# Nanobody variants against a VapC family toxin

The target is a VapC family toxin of a type II toxin-antitoxin system from Gammaproteobacteria.

Target sequence: MPNLLIDTCVILDILDRESRWHNWSKDQFRHLSKTHSPVINPIVFSELCAGMESPAVVLQLLSSLSISEQSLNHETLFLAAKAFVQYKKRGGTKTGVLPDFYIGAQAAVCSWPLISRDKGRFTRYFPTVQVIMPEAIKYN

Starting nanobody, numbered sequentially: QLQLVESGGGLVQAGGSMRLSCAASGSLLIFRYGWHRQAPGKQRELVAAIAGTTTDYDDSVKGRFTISRDNTKNTVYLQMNSLKVEDTAVYYCARGHPKFPDETYWGQGTQVTVSS

Predicted starting complex, target first:
Amino acid sequence: MPNLLIDTCVILDILDRESRWHNWSKDQFRHLSKTHSPVINPIVFSELCAGMESPAVVLQLLSSLSISEQSLNHETLFLAAKAFVQYKKRGGTKTGVLPDFYIGAQAAVCSWPLISRDKGRFTRYFPTVQVIMPEAIKYN
Amino acid sequence: QLQLVESGGGLVQAGGSMRLSCAASGSLLIFRYGWHRQAPGKQRELVAAIAGTTTDYDDSVKGRFTISRDNTKNTVYLQMNSLKVEDTAVYYCARGHPKFPDETYWGQGTQVTVSS
Repeated sequence: MPNLLIDTCVILDILDRESRWHNWSKDQFRHLSKTHSPVINPIVFSELCAGMESPAVVLQLLSSLSISEQSLNHETLFLAAKAFVQYKKRGGTKTGVLPDFYIGAQAAVCSWPLISRDKGRFTRYFPTVQVIMPEAIKYN
Repeated sequence: QLQLVESGGGLVQAGGSMRLSCAASGSLLIFRYGWHRQAPGKQRELVAAIAGTTTDYDDSVKGRFTISRDNTKNTVYLQMNSLKVEDTAVYYCARGHPKFPDETYWGQGTQVTVSS
């Protein structure tokens, strides 16, 4: 089965029954997991750790969702860096390569669909990536 | 919808102690929780935050205030010791989203008044 790259916000939505997006993220994840192998990368892993007590808690969470981790190859790292250069040329104020650039670059290099609620940087800097997002976000 | 309910505020003498509580209607495990305060005529400022095992404090309260949480009660606490008149403010509990700052949720606030 082809890989599906899962952004941090989607996993957080699944865990947060109070989120406006809980049902959308849970239903999309369940549906797409029938035809795709859900994966994250180390950047998404790190973002999940921010609210957790240990890396073991994140590992257990990923196991319970049958999500595997895919490393970042050099082509992905290169593309993320070049996307950050373009971000700076367009007046970006951040001083380091943003997490979204690593996530978008992996989806682009590997030709994986990406599920996320964050329209902005993925569509702008990685136009070849299929980004699966809620209709309300897609057309605003 | 997430609800954050602060309690424990009131009047206290300078040098005294007080504990604030923030009861959340959802799980504490995934998100960053914080206490902010707003004194009259000033902007709201971060006082303390907790995410996982990591805590952060404003320099003005470091060593006097302790943030903590009880995941079984979905409650975040602010223990305030050695209170000063300048700690007088409305204290707000907040939950931040790690990627989306506009998905921050705020409680209604609890008044803390420190008298000399």

Nothing here has been measured, and all structures and effects on binding are a model's predictions.

## CDR2 beside target A50 and G51

The first variant carries A51M, at a binder alanine that only grazes target A50 and G51. Computed binding goes up, and the variant becomes the parent sequence. Methionine lies against both residues, probably because its longer side chain spans a gap that alanine leaves open. Binder S25 also gains contact with target E18.

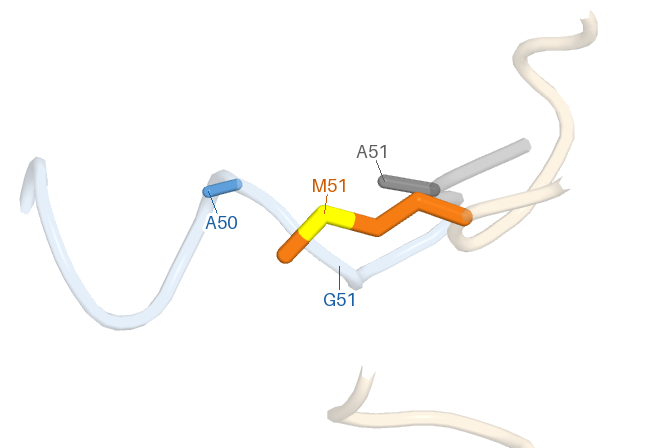
A51M beside target A50 and G51, with the old side chain gray, the new one orange and target residues blue. In every panel, a dashed line is a polar contact in that particular model; only those that persist from model to model count as bonds in the text.

## CDR3 around target D7, C9 and R117

H97Y+P98Y+F100Y changes a stretch where binder H97 brushes target L12 and R117, P98 rests on L12, and F100 lies against C9, R117 and D118. The prediction is essentially unchanged, and the parent sequence stays. Y97 and Y100 both touch target L12 and hydrogen-bond to the backbone of E47 and C9, respectively, while Y98 meets A50. These gains may offset the lost packing against R117 and D118.

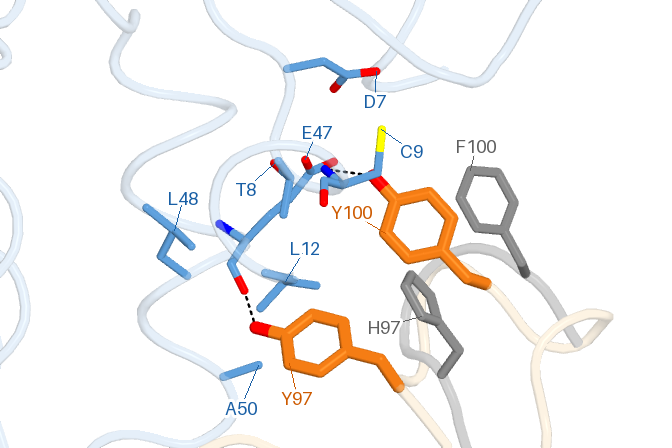
F100Y and H97Y near target C9, L12 and E47.

K99F replaces a binder lysine that forms salt bridges with target D7 and D100. The variant comes out far behind in the prediction. No reliable bound arrangement emerges, plausibly because an uncharged ring leaves these carboxylates without a partner.

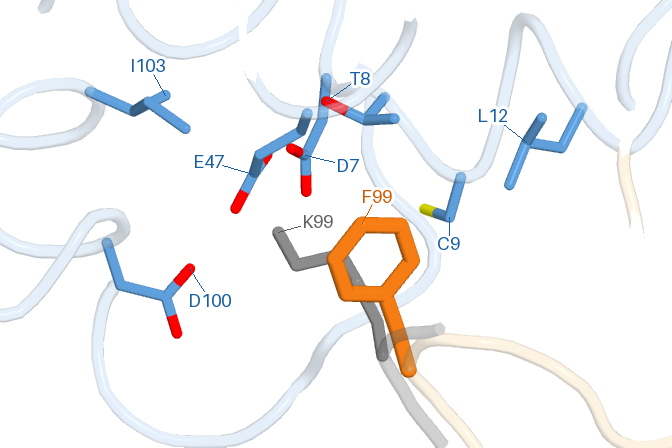
K99F among target D7, E47 and D100.

Binder E103 pairs with target R117, and E103D shortens it by one methylene. The calculation strongly disfavors the swap and cannot place the nanobody with certainty. Since the charge is preserved, the salt bridge probably depends on glutamate's reach.

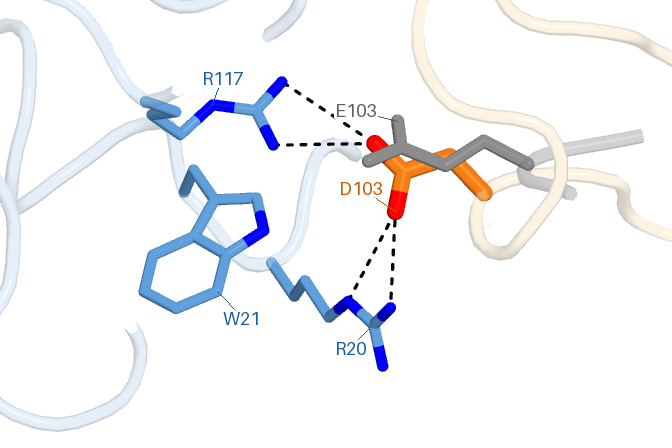
E103D near target R20, W21 and R117.

F100W enlarges the binder ring that sits against target C9, R117 and D118. Computed binding goes down sharply. There is no dependable structure to inspect, but the indole may be too bulky for this site.

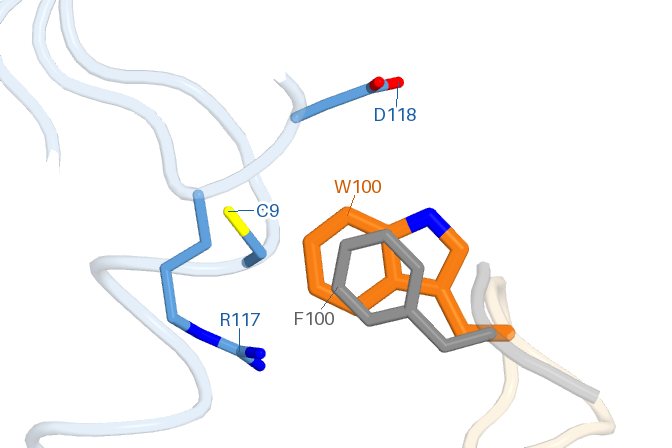
F100W beside target C9, R117 and D118.

With K99L, an aliphatic side chain replaces the binder lysine paired with target D7 and D100. This is predicted to be very harmful, and the binding geometry is unresolved. Leucine is smaller than phenylalanine, so lost charge is a likelier common cause than ring bulk.

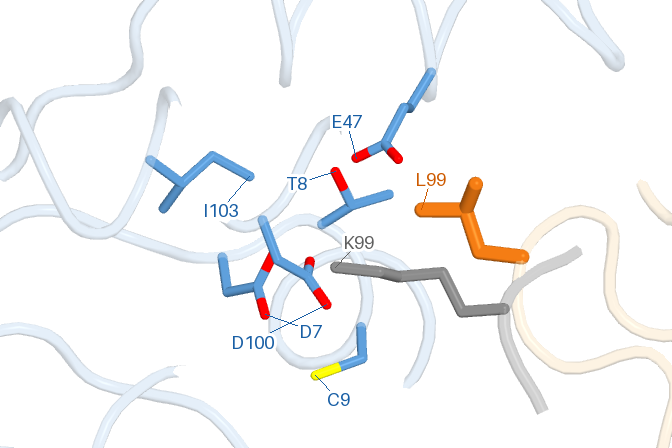
K99L, laid onto the parent's pose, near target D7, E47 and D100.

F100H puts a smaller, more polar ring at the binder's contact with target C9, R117 and D118. The variant falls behind in the prediction. Histidine keeps R117 and D118 but loses C9, suggesting that phenylalanine better covers the site's nonpolar side. Elsewhere, binder F31 and K99 gain contact with target L12 and E47, respectively, while binder S25 leaves E18.

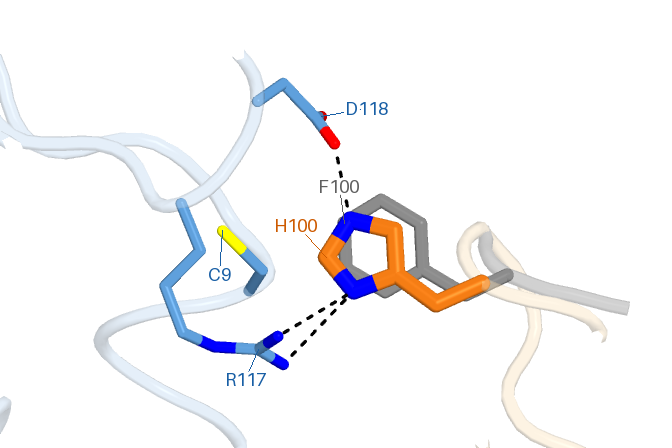
F100H beside target C9, R117 and D118.

E103G removes the binder side chain that pairs with target R117. Computed binding drops steeply, with no well-defined complex. As with aspartate, the likely problem is the absence of a carboxylate within reach of the arginine, and glycine may also loosen the loop.

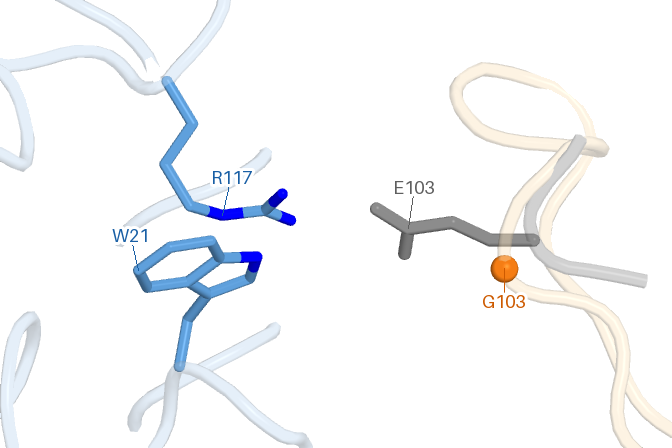
E103G near target W21 and R117.

## The three loops around target G51 and D7

M51A+K99F+F100R alters the binder methionine against target A50 and G51, the lysine paired with target D7 and D100, and the phenylalanine against C9, R117 and D118. The combination is heavily disfavored by the calculation, so the parent sequence still carries only A51M. No trustworthy complex is obtained. K99F alone produces a large predicted loss, which leaves the effect of F100R unknown.

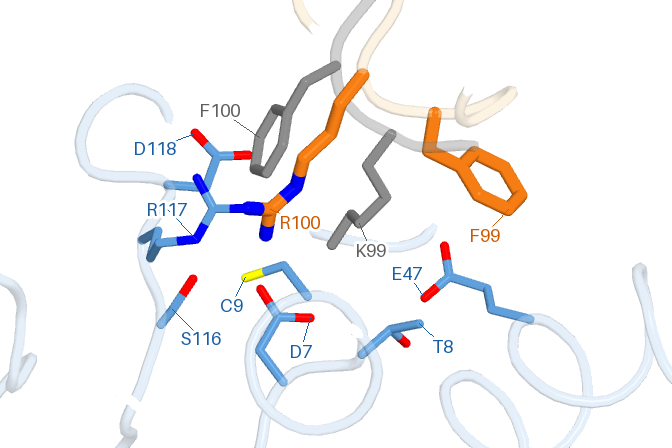
K99F and F100R, laid onto the parent's pose, near target D7, C9, E47, R117 and D118.

In I30G+M51T+K99R, the binder residues replaced are I30, which touches target L12, L15 and M52; M51, against target A50 and G51; and K99, paired with target D7 and D100. The variant comes out ahead in the prediction and becomes the parent sequence.

R99 forms salt bridges with target D7, E47 and D118, G30 makes a backbone-to-backbone hydrogen bond with target G51, and T51 keeps only marginal contact. Binder L29 now meets target M52, and binder N71 hydrogen-bonds to target E53. Arginine's broad guanidinium group may suit the clustered acids, and glycine may let CDR1 approach more closely, but neither effect is isolated.

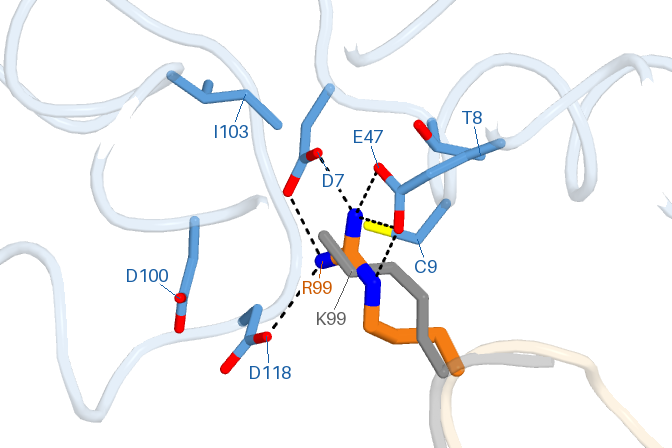
K99R among target D7, E47, D100 and D118.

R99F exchanges the binder arginine bridging target D7, E47 and D118 for an aromatic ring. The swap is predicted to be severely harmful and leaves the nanobody's placement uncertain. This agrees with K99F and K99L in suggesting that the acidic cluster needs a cation.

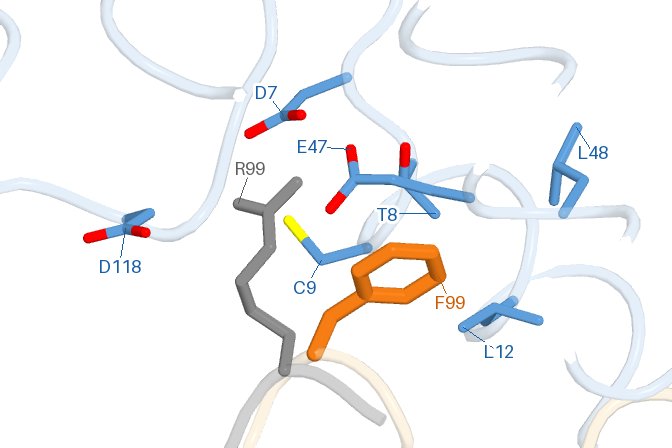
R99F, laid onto the parent's pose, near target D7, E47 and D118.

## CDR2 along target residues 50 to 53

G52V adds a branched side chain where binder G52 skims target A50, G51, M52 and E53. Computed binding goes down by a wide margin, and no convincing bound structure results. Valine may crowd the target, or the loop may need a backbone conformation that glycine adopts more easily.

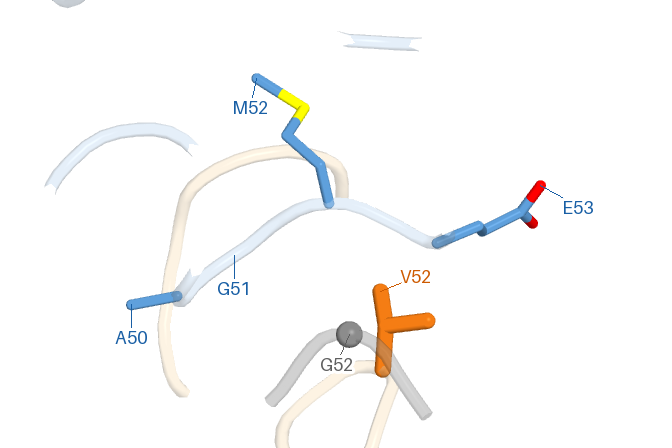
G52V beside target A50, G51, M52 and E53.

Binder T51 makes only glancing contact with target A50 and G51, and T51V trades its hydroxyl for a methyl group. The swap is predicted to be harmless but brings no gain and is not kept. Valine's contact is just as faint, suggesting that hydrophobicity adds little without length.

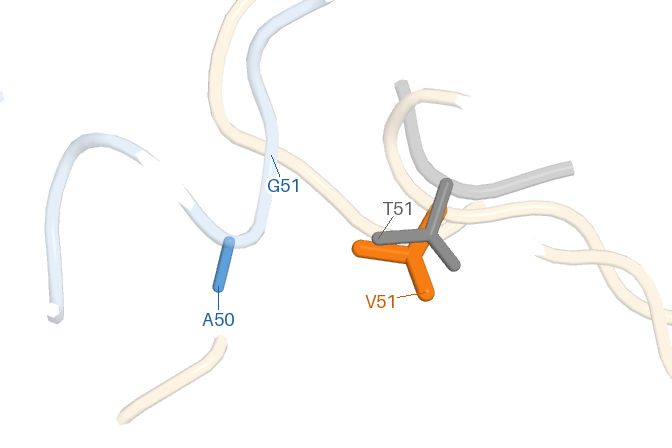
T51V beside target A50 and G51.

T51M places a longer, unbranched side chain at the same loose contact with target A50 and G51. It is favored by the calculation and enters the parent sequence. Methionine again settles against both residues, apparently reaching a surface that alanine, threonine and valine hardly meet. The earlier gain from I30G+M51T+K99R therefore seems to arise despite the threonine.

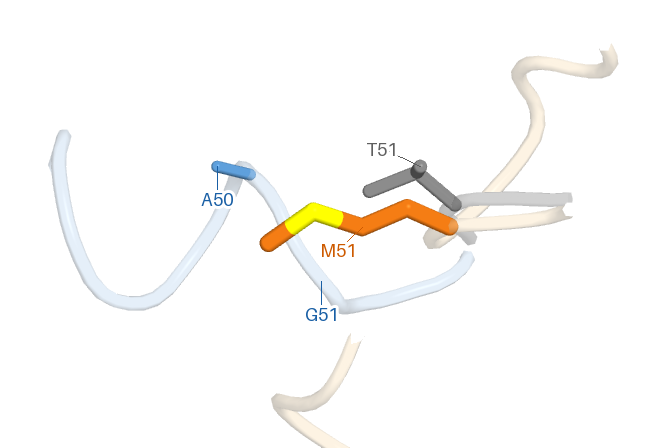
T51M beside target A50 and G51.

T53G removes the binder side chain resting against target E53. Computed binding holds about level, and the parent sequence keeps threonine. Glycine scarcely reaches E53, and binder N71 loses its hydrogen bond to that residue. The contacts do not explain why these losses cost so little.

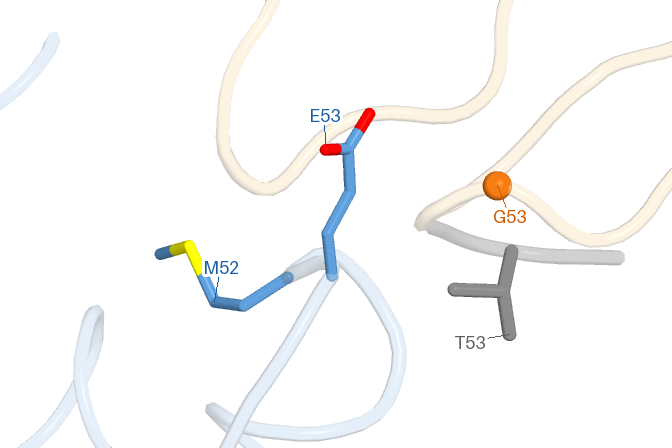
T53G near target M52 and E53.

## CDR1 and CDR2 at target D16, E18 and E53

G26K+S27K+T53K introduces lysines near target acids. Binder G26 lightly touches target D16 and E18, S27 lies against D16 with a backbone hydrogen bond, and T53 rests on target E53. The variant comes out far behind in the prediction and is set aside.

K26 forms a salt bridge with target E18, but K27 has no stable contact and K53 only grazes target E53. Binder L2 gains a backbone hydrogen bond to E18, L29 shifts from target M52 to L15, and S25 and G30 lose their contacts with target E18 and G51. The disturbance of CDR1 probably outweighs the new charge pair, although no single swap can be blamed.

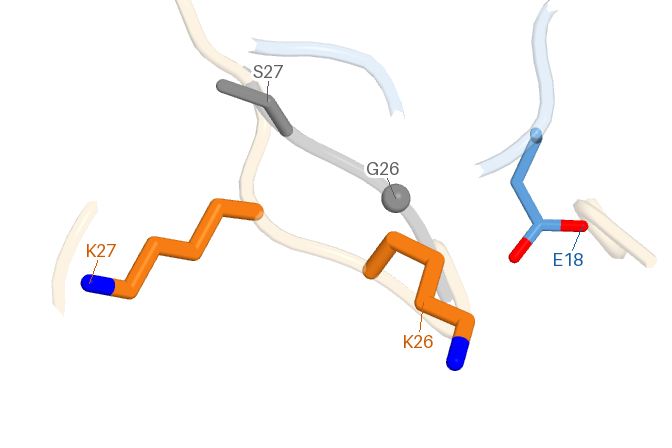
G26K and S27K near target E18, with the parent binder laid onto the variant's pose.

## The interface as a whole

The best design overall is I30G+A51M+K99R relative to the start. Its predicted binding is far better than the starting nanobody's, and its interface is modelled with confidence.

Final sequence: QLQLVESGGGLVQAGGSMRLSCAASGSLLGFRYGWHRQAPGKQRELVAAIMGTTTDYDDSVKGRFTISRDNTKNTVYLQMNSLKVEDTAVYYCARGHPRFPDETYWGQGTQVTVSS

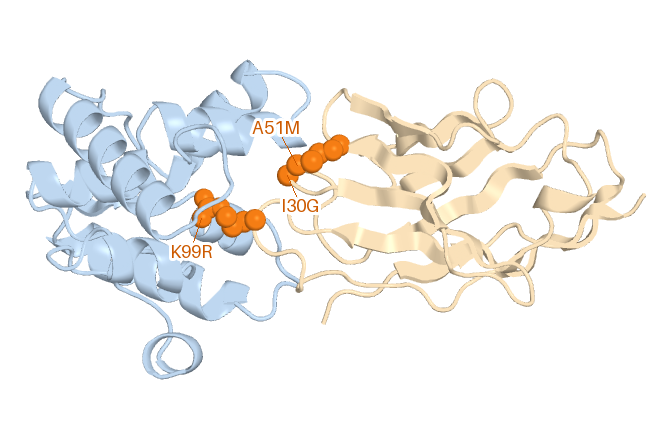
The final complex, with the target pale blue, the binder pale orange and side chains that differ from the start as orange spheres.

In CDR3, the predictions favor a cation at binder position 99, with arginine facing target D7, E47 and D118 in the best design. They prefer phenylalanine at 100 to histidine or tryptophan, with tyrosine tolerated in a combined variant, and glutamate at 103 to reach target R117. In CDR2 they favor a long, flexible methionine at 51 and glycine at 52, while 53 accepts threonine or glycine. Glycine at 30 is supported only together with R99.

Around these positions, binder S27, F31 and R95 engage target D16, Q1, L2 and S25 meet target E18, and R69 pairs with target E53, although none is varied alone. The predictions argue against hydrophobic residues at 99, shorter side chains at 51 or 103, added bulk at 52, and placing lysines together at 26, 27 and 53, even though the nearby target surface is acidic.